Designing a minibinder against a Hydrogenedentes type IV ABC transporter

The target was a protein annotated as a type IV ABC transporter from a Hydrogenedentes bacterium, possibly just one domain of it.

Target sequence: MSCARTSIRFFMFAFGGMLGEVMYGAIRAGWNGHWNLHGQSSPWMMLDYGLMGLVLMPMAVRLKQAHLPLPARAFAYMLVIYAVEYVSGIFFTHVLGLRVWSYEGIPYNLHGQIMLYSAPVWYFLGLAGEYLYAKADAVAVLWLRGFTADQLLKMPLPPDENEAMVR

Starting minibinder, 88 residues: SEPEYIAARIIMLAEEIEYLIRELRANADDPDVAEIILGYINGRLFELAEIIAIYEDDDDEAIKRAIEAADKVLEKLRRALDEYWARQ

Predicted complex (target, then binder):
Amino acid sequence: MSCARTSIRFFMFAFGGMLGEVMYGAIRAGWNGHWNLHGQSSPWMMLDYGLMGLVLMPMAVRLKQAHLPLPARAFAYMLVIYAVEYVSGIFFTHVLGLRVWSYEGIPYNLHGQIMLYSAPVWYFLGLAGEYLYAKADAVAVLWLRGFTADQLLKMPLPPDENEAMVR
Amino acid sequence: SEPEYIAARIIMLAEEIEYLIRELRANADDPDVAEIILGYINGRLFELAEIIAIYEDDDDEAIKRAIEAADKVLEKLRRALDEYWARQ
């Protein structure tokens, strides 16, 4: 695995995860009647999401090779995301003395580091990560073979494959 | 037989791309047809790239040979795309 491919995967998950967290907070704010749609995150969350990408990449390959169905893979991703969130939360809180996030005051939390209500979010984040990981890695493969972003962005969307081949 | 299936899929995608390169060149003056062909190329290109991303470090000889063959077709594709867009 090249350093460039690993770095692209890390940063894609870091930026994507942080953006997703801001959007989740904004949606929750709107749901509670706060239409300024303020969502929050921190640069420390970029590190956390990037590390999640590094754990999830080999896991996704292994689970697909084992032919695990998609719901089982998503459940496994959810569990791993919870584990990474809990361990990193304990690290930030007790080693670095930083309170990057806290779920204190929310029912069914564990030491303020994780909460039950995140389960659907992590489930679908895992699925999105699996999909984006495959696409990011494909782009990295093409980039290393000399394709440019301009060449790839100019191509039209693939047509419906139920139609006969061009011939 | 898992490695043989993967190698065969790589080669099949590469052959389809090579055929589509010829169709693109033959129809470069018809933008509606060329757009359809480019769409077919795009789908096969990304499918091929995803398989290569998973298996390029695999030690199986059939997979190695299939990726080598695909790399030659990818180089042809890259040049064909440069040529096509230079004319637009």

The site was a helical surface and its adjoining loops, with target Leu142 and Phe147 lying between charged residues (Arg5, Lys135, Arg145) and a proline-rich stretch near the C terminus. The binder met it mainly through helices 2 and 3. All structures and changes in binding were computed, and none was checked by experiment. Mutations below are in the binder, and "the reference" means the best design up to that step.

Step 1. The N42K and L74S variant's predicted grip was about as tight as before. In helix 2, binder Lys42 traded asparagine's hydrogen bond with the backbone of target Pro156 for bonds to the Leu152 and Met155 backbones. In helix 3, the smaller Ser74 still touched target Phe147. The starting design remained the reference.

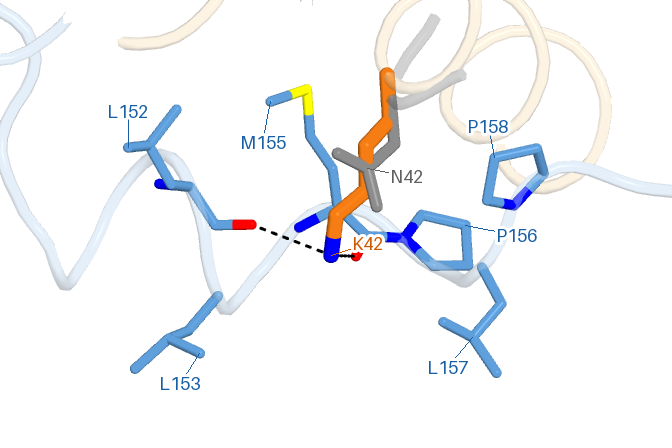
N42K beside target Leu152, Met155 and Pro156, with the old side chain gray, the new one orange and target residues blue. Throughout, dashed lines are the polar contacts of just the one model drawn; only those that persist from model to model count as bonds in the text.

Step 2. The computed outcome of E2M and W85F was an improvement. Binder Glu2 in helix 1 had made no lasting contact, whereas Met2 lay against target His67, and Phe85 in helix 3 kept tryptophan's contact with target Lys154. The added nonpolar contact may have helped, though neither mutation was tried alone. This variant became the reference.

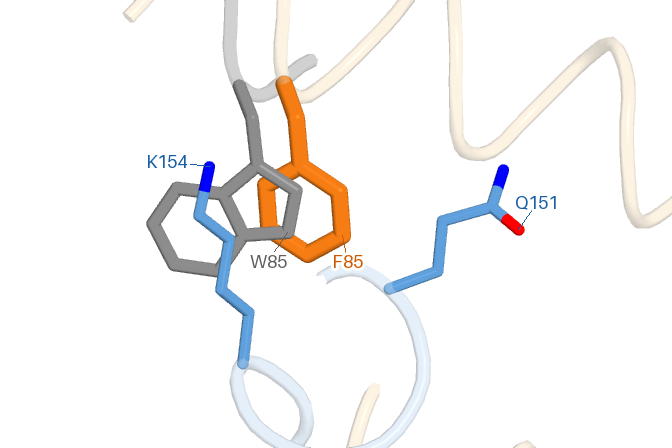
W85F with target Gln151 and Lys154.

Step 3. After L77Y and R78K, predicted affinity was about level with the reference. Both helix 3 positions still rested on target Phe147, and binder Lys78 hydrogen-bonded to the target backbone at Arg145, where arginine had bonded with Gln151. Preserved packing probably explained the tolerance. Neither mutation was kept.

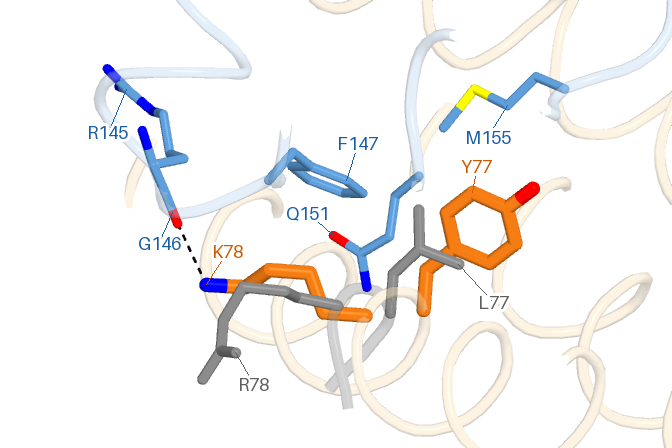
R78K and L77Y near target Arg145, Gly146, Phe147 and Gln151.

Step 4. The binder with E50D and L81P roughly matched the reference in modelled binding. The shorter Asp50 in helix 2 lost the salt bridge to target Lys135, and Pro81 in helix 3 gave up leucine's contacts with target Phe147 and Met155. These losses, and proline's tendency to disrupt helices, left the even result unexplained. The reference stood.

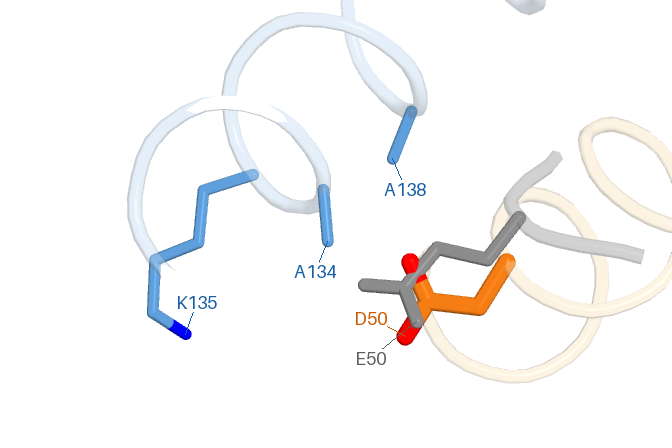
E50D with target Ala134, Lys135 and Ala138.

Step 5. E35F and R44Q produced essentially unaltered predicted binding. In helix 2, Phe35 touched target Pro156 as glutamate had. Binder Gln44 lost both a salt bridge to target Glu161 and a like-charge encounter with Arg167, effects that may have cancelled. The pair was dropped.

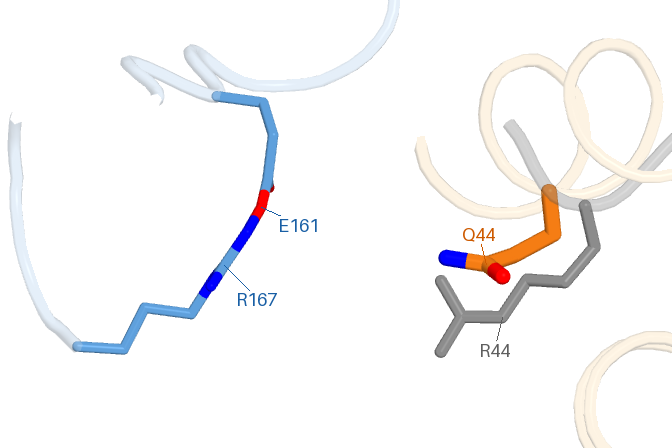
R44Q with target Glu161 and Arg167.

Step 6. The binder bearing Y5L and E16Q was predicted to perform like the reference. Neither helix 1 position had a steady contact with the target before or after, which fitted the result. Neither mutation was retained.

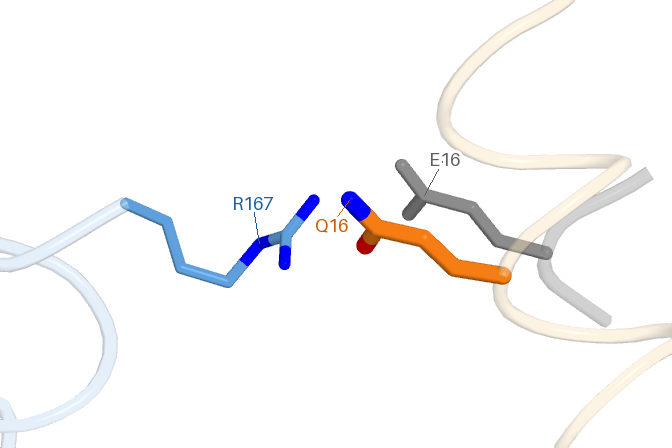
E16Q with target Arg167.

Step 7. The L38Y and I54V variant's modelled grip was tighter than before, and its pose shifted. In helix 2, Leu38 had rested on target Pro156; Tyr38 instead lay against Gln151 and Lys154 and hydrogen-bonded to the Gln151 backbone, something leucine's side chain cannot do. Binder Val54 kept the contact with target Lys64 and added a backbone hydrogen bond to Gln65. Binder Glu35 gained a salt bridge and a hydrogen bond with target Lys154, and binder Gly39 paired backbone to backbone with target Leu157. This network plausibly secured the target's loop, although the credit could not be divided between the mutations. The variant became the reference.

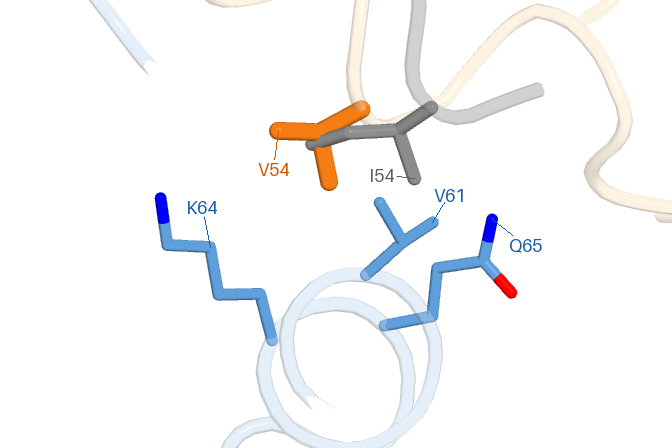
I54V with target Val61, Lys64 and Gln65.

Step 8. The predicted outcome of L45F and V54A was a large loss. In helix 2, Phe45 kept leucine's contacts with target Leu142 and Phe147 and reached Leu152 and Met155, while Ala54 lost Lys64 and Gln65. The pose moved, parting binder Glu35 from target Lys154 and binder Met2 from target His67. The ring may have been too bulky, the alanine too small, or both. The pair was rejected.

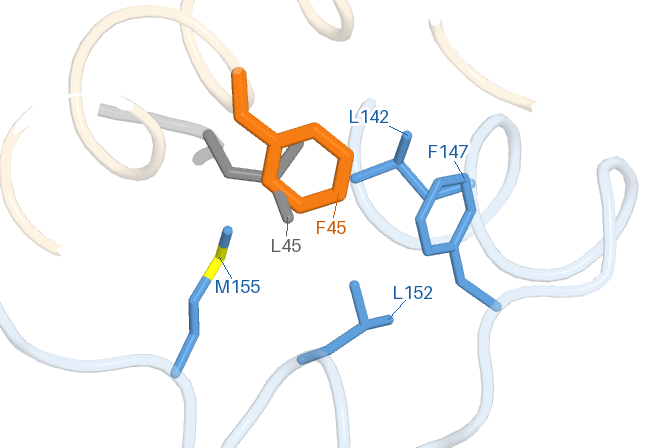
L45F among target Leu142, Phe147, Leu152 and Met155.

Step 9. After L45A and L81T, computed affinity fell below the reference. Binder Ala45 only grazed target Leu142, and Thr81 kept Gln151 but lost Phe147. The pose shifted and the hydrogen bonds from binder Glu35 and Tyr38 broke. Since position 81 had tolerated proline in an earlier pose, lost hydrophobic packing at 45 seemed the likelier cause. The reference was unchanged.

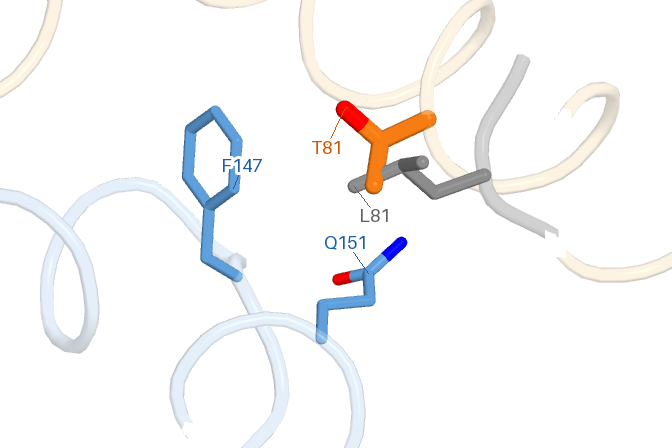
L81T with target Phe147 and Gln151.

Step 10. The binder with E16M and L77R underperformed the reference in the prediction. Position 16 still made no steady contact, while Arg77 left target Phe147 and merely brushed Pro158. The pose changed, and binder Glu35 and Gly39 lost their bonds to the target loop. A charged side chain probably suited this nonpolar spot poorly. Both mutations were discarded.

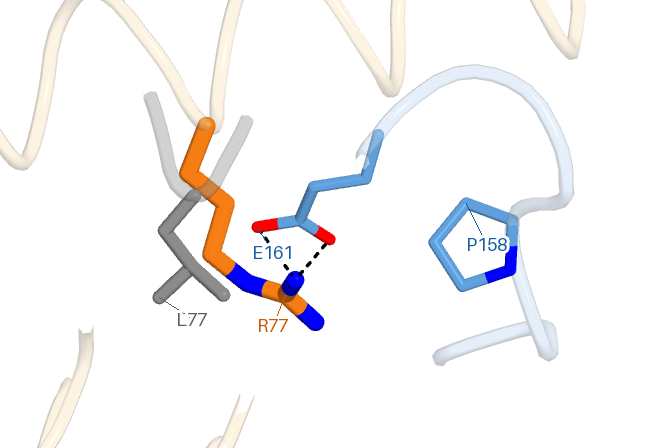
L77R with target Pro158 and Glu161, the old binder overlaid on the new pose.

Step 11. L45Y and A53Y produced much weaker predicted binding. Binder Leu45 had packed against target Leu142 and Phe147, and the backbone of Ala53 had bonded to target Arg5. The variant could not be placed reliably, so crowding by the two large rings on helix 2 was only a conjecture. It was set aside.

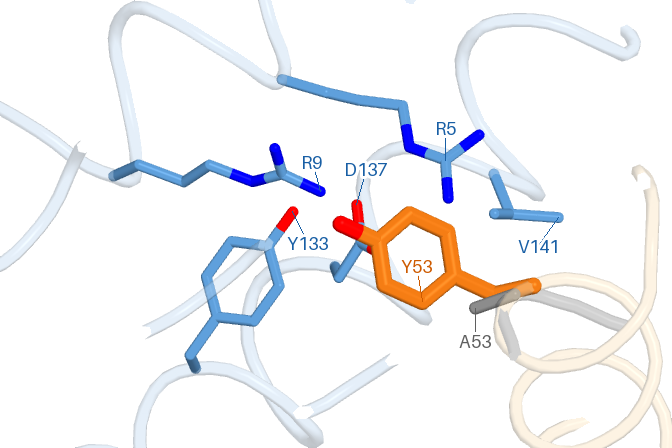
A53Y near target Arg5, Asp137 and Val141, with the variant superposed on the earlier design's pose.

Step 12. The binder bearing E15R and V54R was predicted to fare worse than the reference. Position 15 in helix 1 stayed clear of the target. Arg54 lost valine's packing on target Lys64 and scarcely reached Gln65, and binder Met2 left target His67. A long, positive side chain may have been unwelcome beside Lys64. The reference stayed.

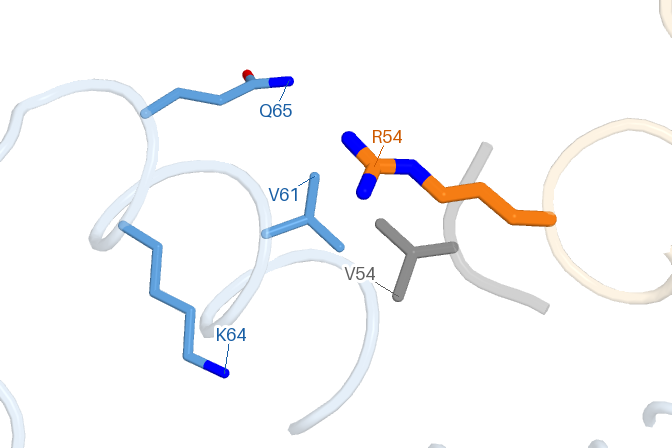
V54R with target Val61, Lys64 and Gln65.

Step 13. The A53Y and L81N variant's computed grip was far looser than before. Binder Tyr53 still bonded to target Arg5 and added packing on Arg5, Val61, Asp137 and Val141, while Asn81 barely reached leucine's partners, Phe147 and Gln151. The pose shifted, costing binder Glu35 and Tyr38 their hydrogen bonds. Together with step 11, this suggested too little room at 53, though tyrosine was never tried alone. Neither mutation was kept.

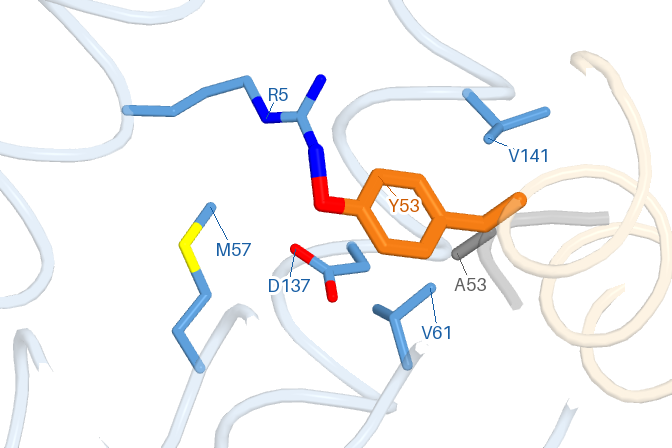
A53Y among target Arg5, Val61, Asp137 and Val141.

Step 14. The modelled outcome of L77A and L81M was a loss. Binder Met81 preserved leucine's contacts with target Phe147 and Gln151, but Ala77 hardly touched Phe147. Reduced cover of that ring was the more likely cause, consistent with the tolerance of tyrosine in step 3. The reference held.

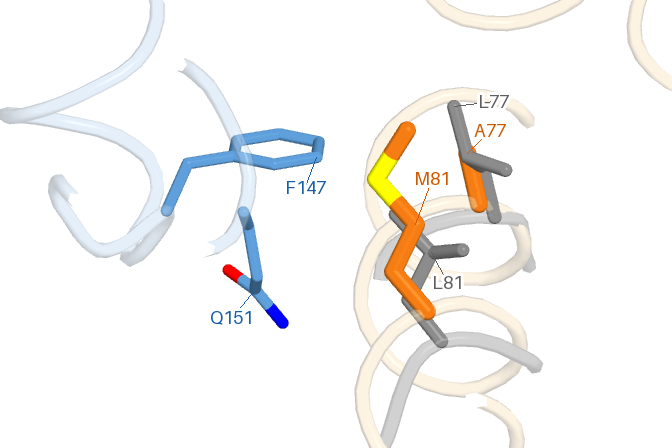
L81M and L77A with target Phe147 and Gln151.

Step 15. After Y38G and Y40W, predicted affinity dropped relative to the reference. Binder Gly38 lost tyrosine's hold on target Gln151 and Lys154, and neighbouring Trp40 lay on Pro159 and Val166, where tyrosine had touched Leu157. The loop bonds of binder Glu35 and Gly39 also vanished, suggesting that the new packing could not replace the network from step 7. The pair was not adopted.

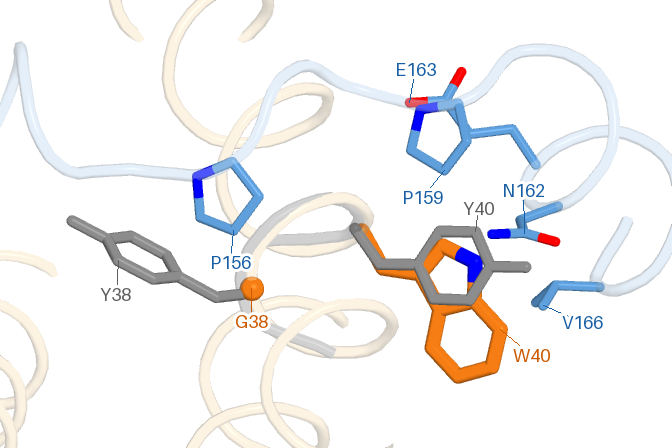
Y40W and Y38G near target Pro156, Pro159 and Val166, the old binder overlaid on the new pose.

The best design was that of step 7, carrying E2M, L38Y, I54V and W85F. It was predicted to bind far better than the start, with a confidently modelled interface.

Final sequence: SMPEYIAARIIMLAEEIEYLIRELRANADDPDVAEIIYGYINGRLFELAEIIAVYEDDDDEAIKRAIEAADKVLEKLRRALDEYFARQ

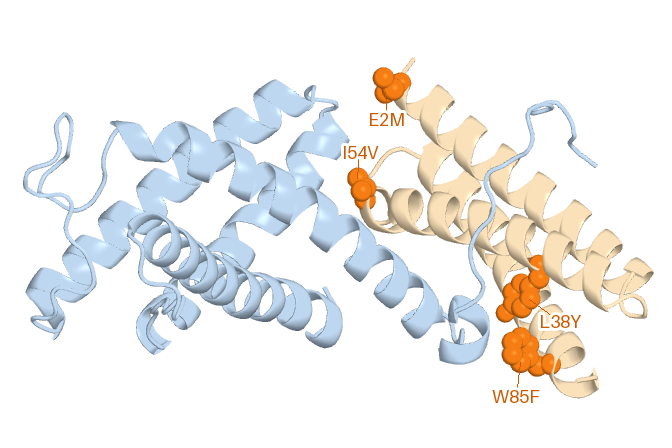
The final complex, with the target pale blue, the binder pale orange and the side chains that differ from the start as orange spheres.

The predictions favored a hydrophobic centre over target Leu142 and Phe147, with leucine at binder position 45 and leucine or tyrosine at 77. At one end, they favored binder Tyr38, Glu35 and Gly39 bonding to the target's Gln151 to Leu157 stretch. At the other, they favored a small Ala53, a compact hydrophobic Val54 against target Lys64, and Met2 against His67. Binder Glu56 and Asp71 supplied negative charge for target Arg145 but were never varied.

Since mutations came in pairs, the cautions remained inferences: avoid aromatic rings or alanine at 45, tyrosine at 53, alanine or arginine at 54 and 77, and glycine at 38. Extra local contacts did not rescue predicted binding when the bonds to the target loop were lost.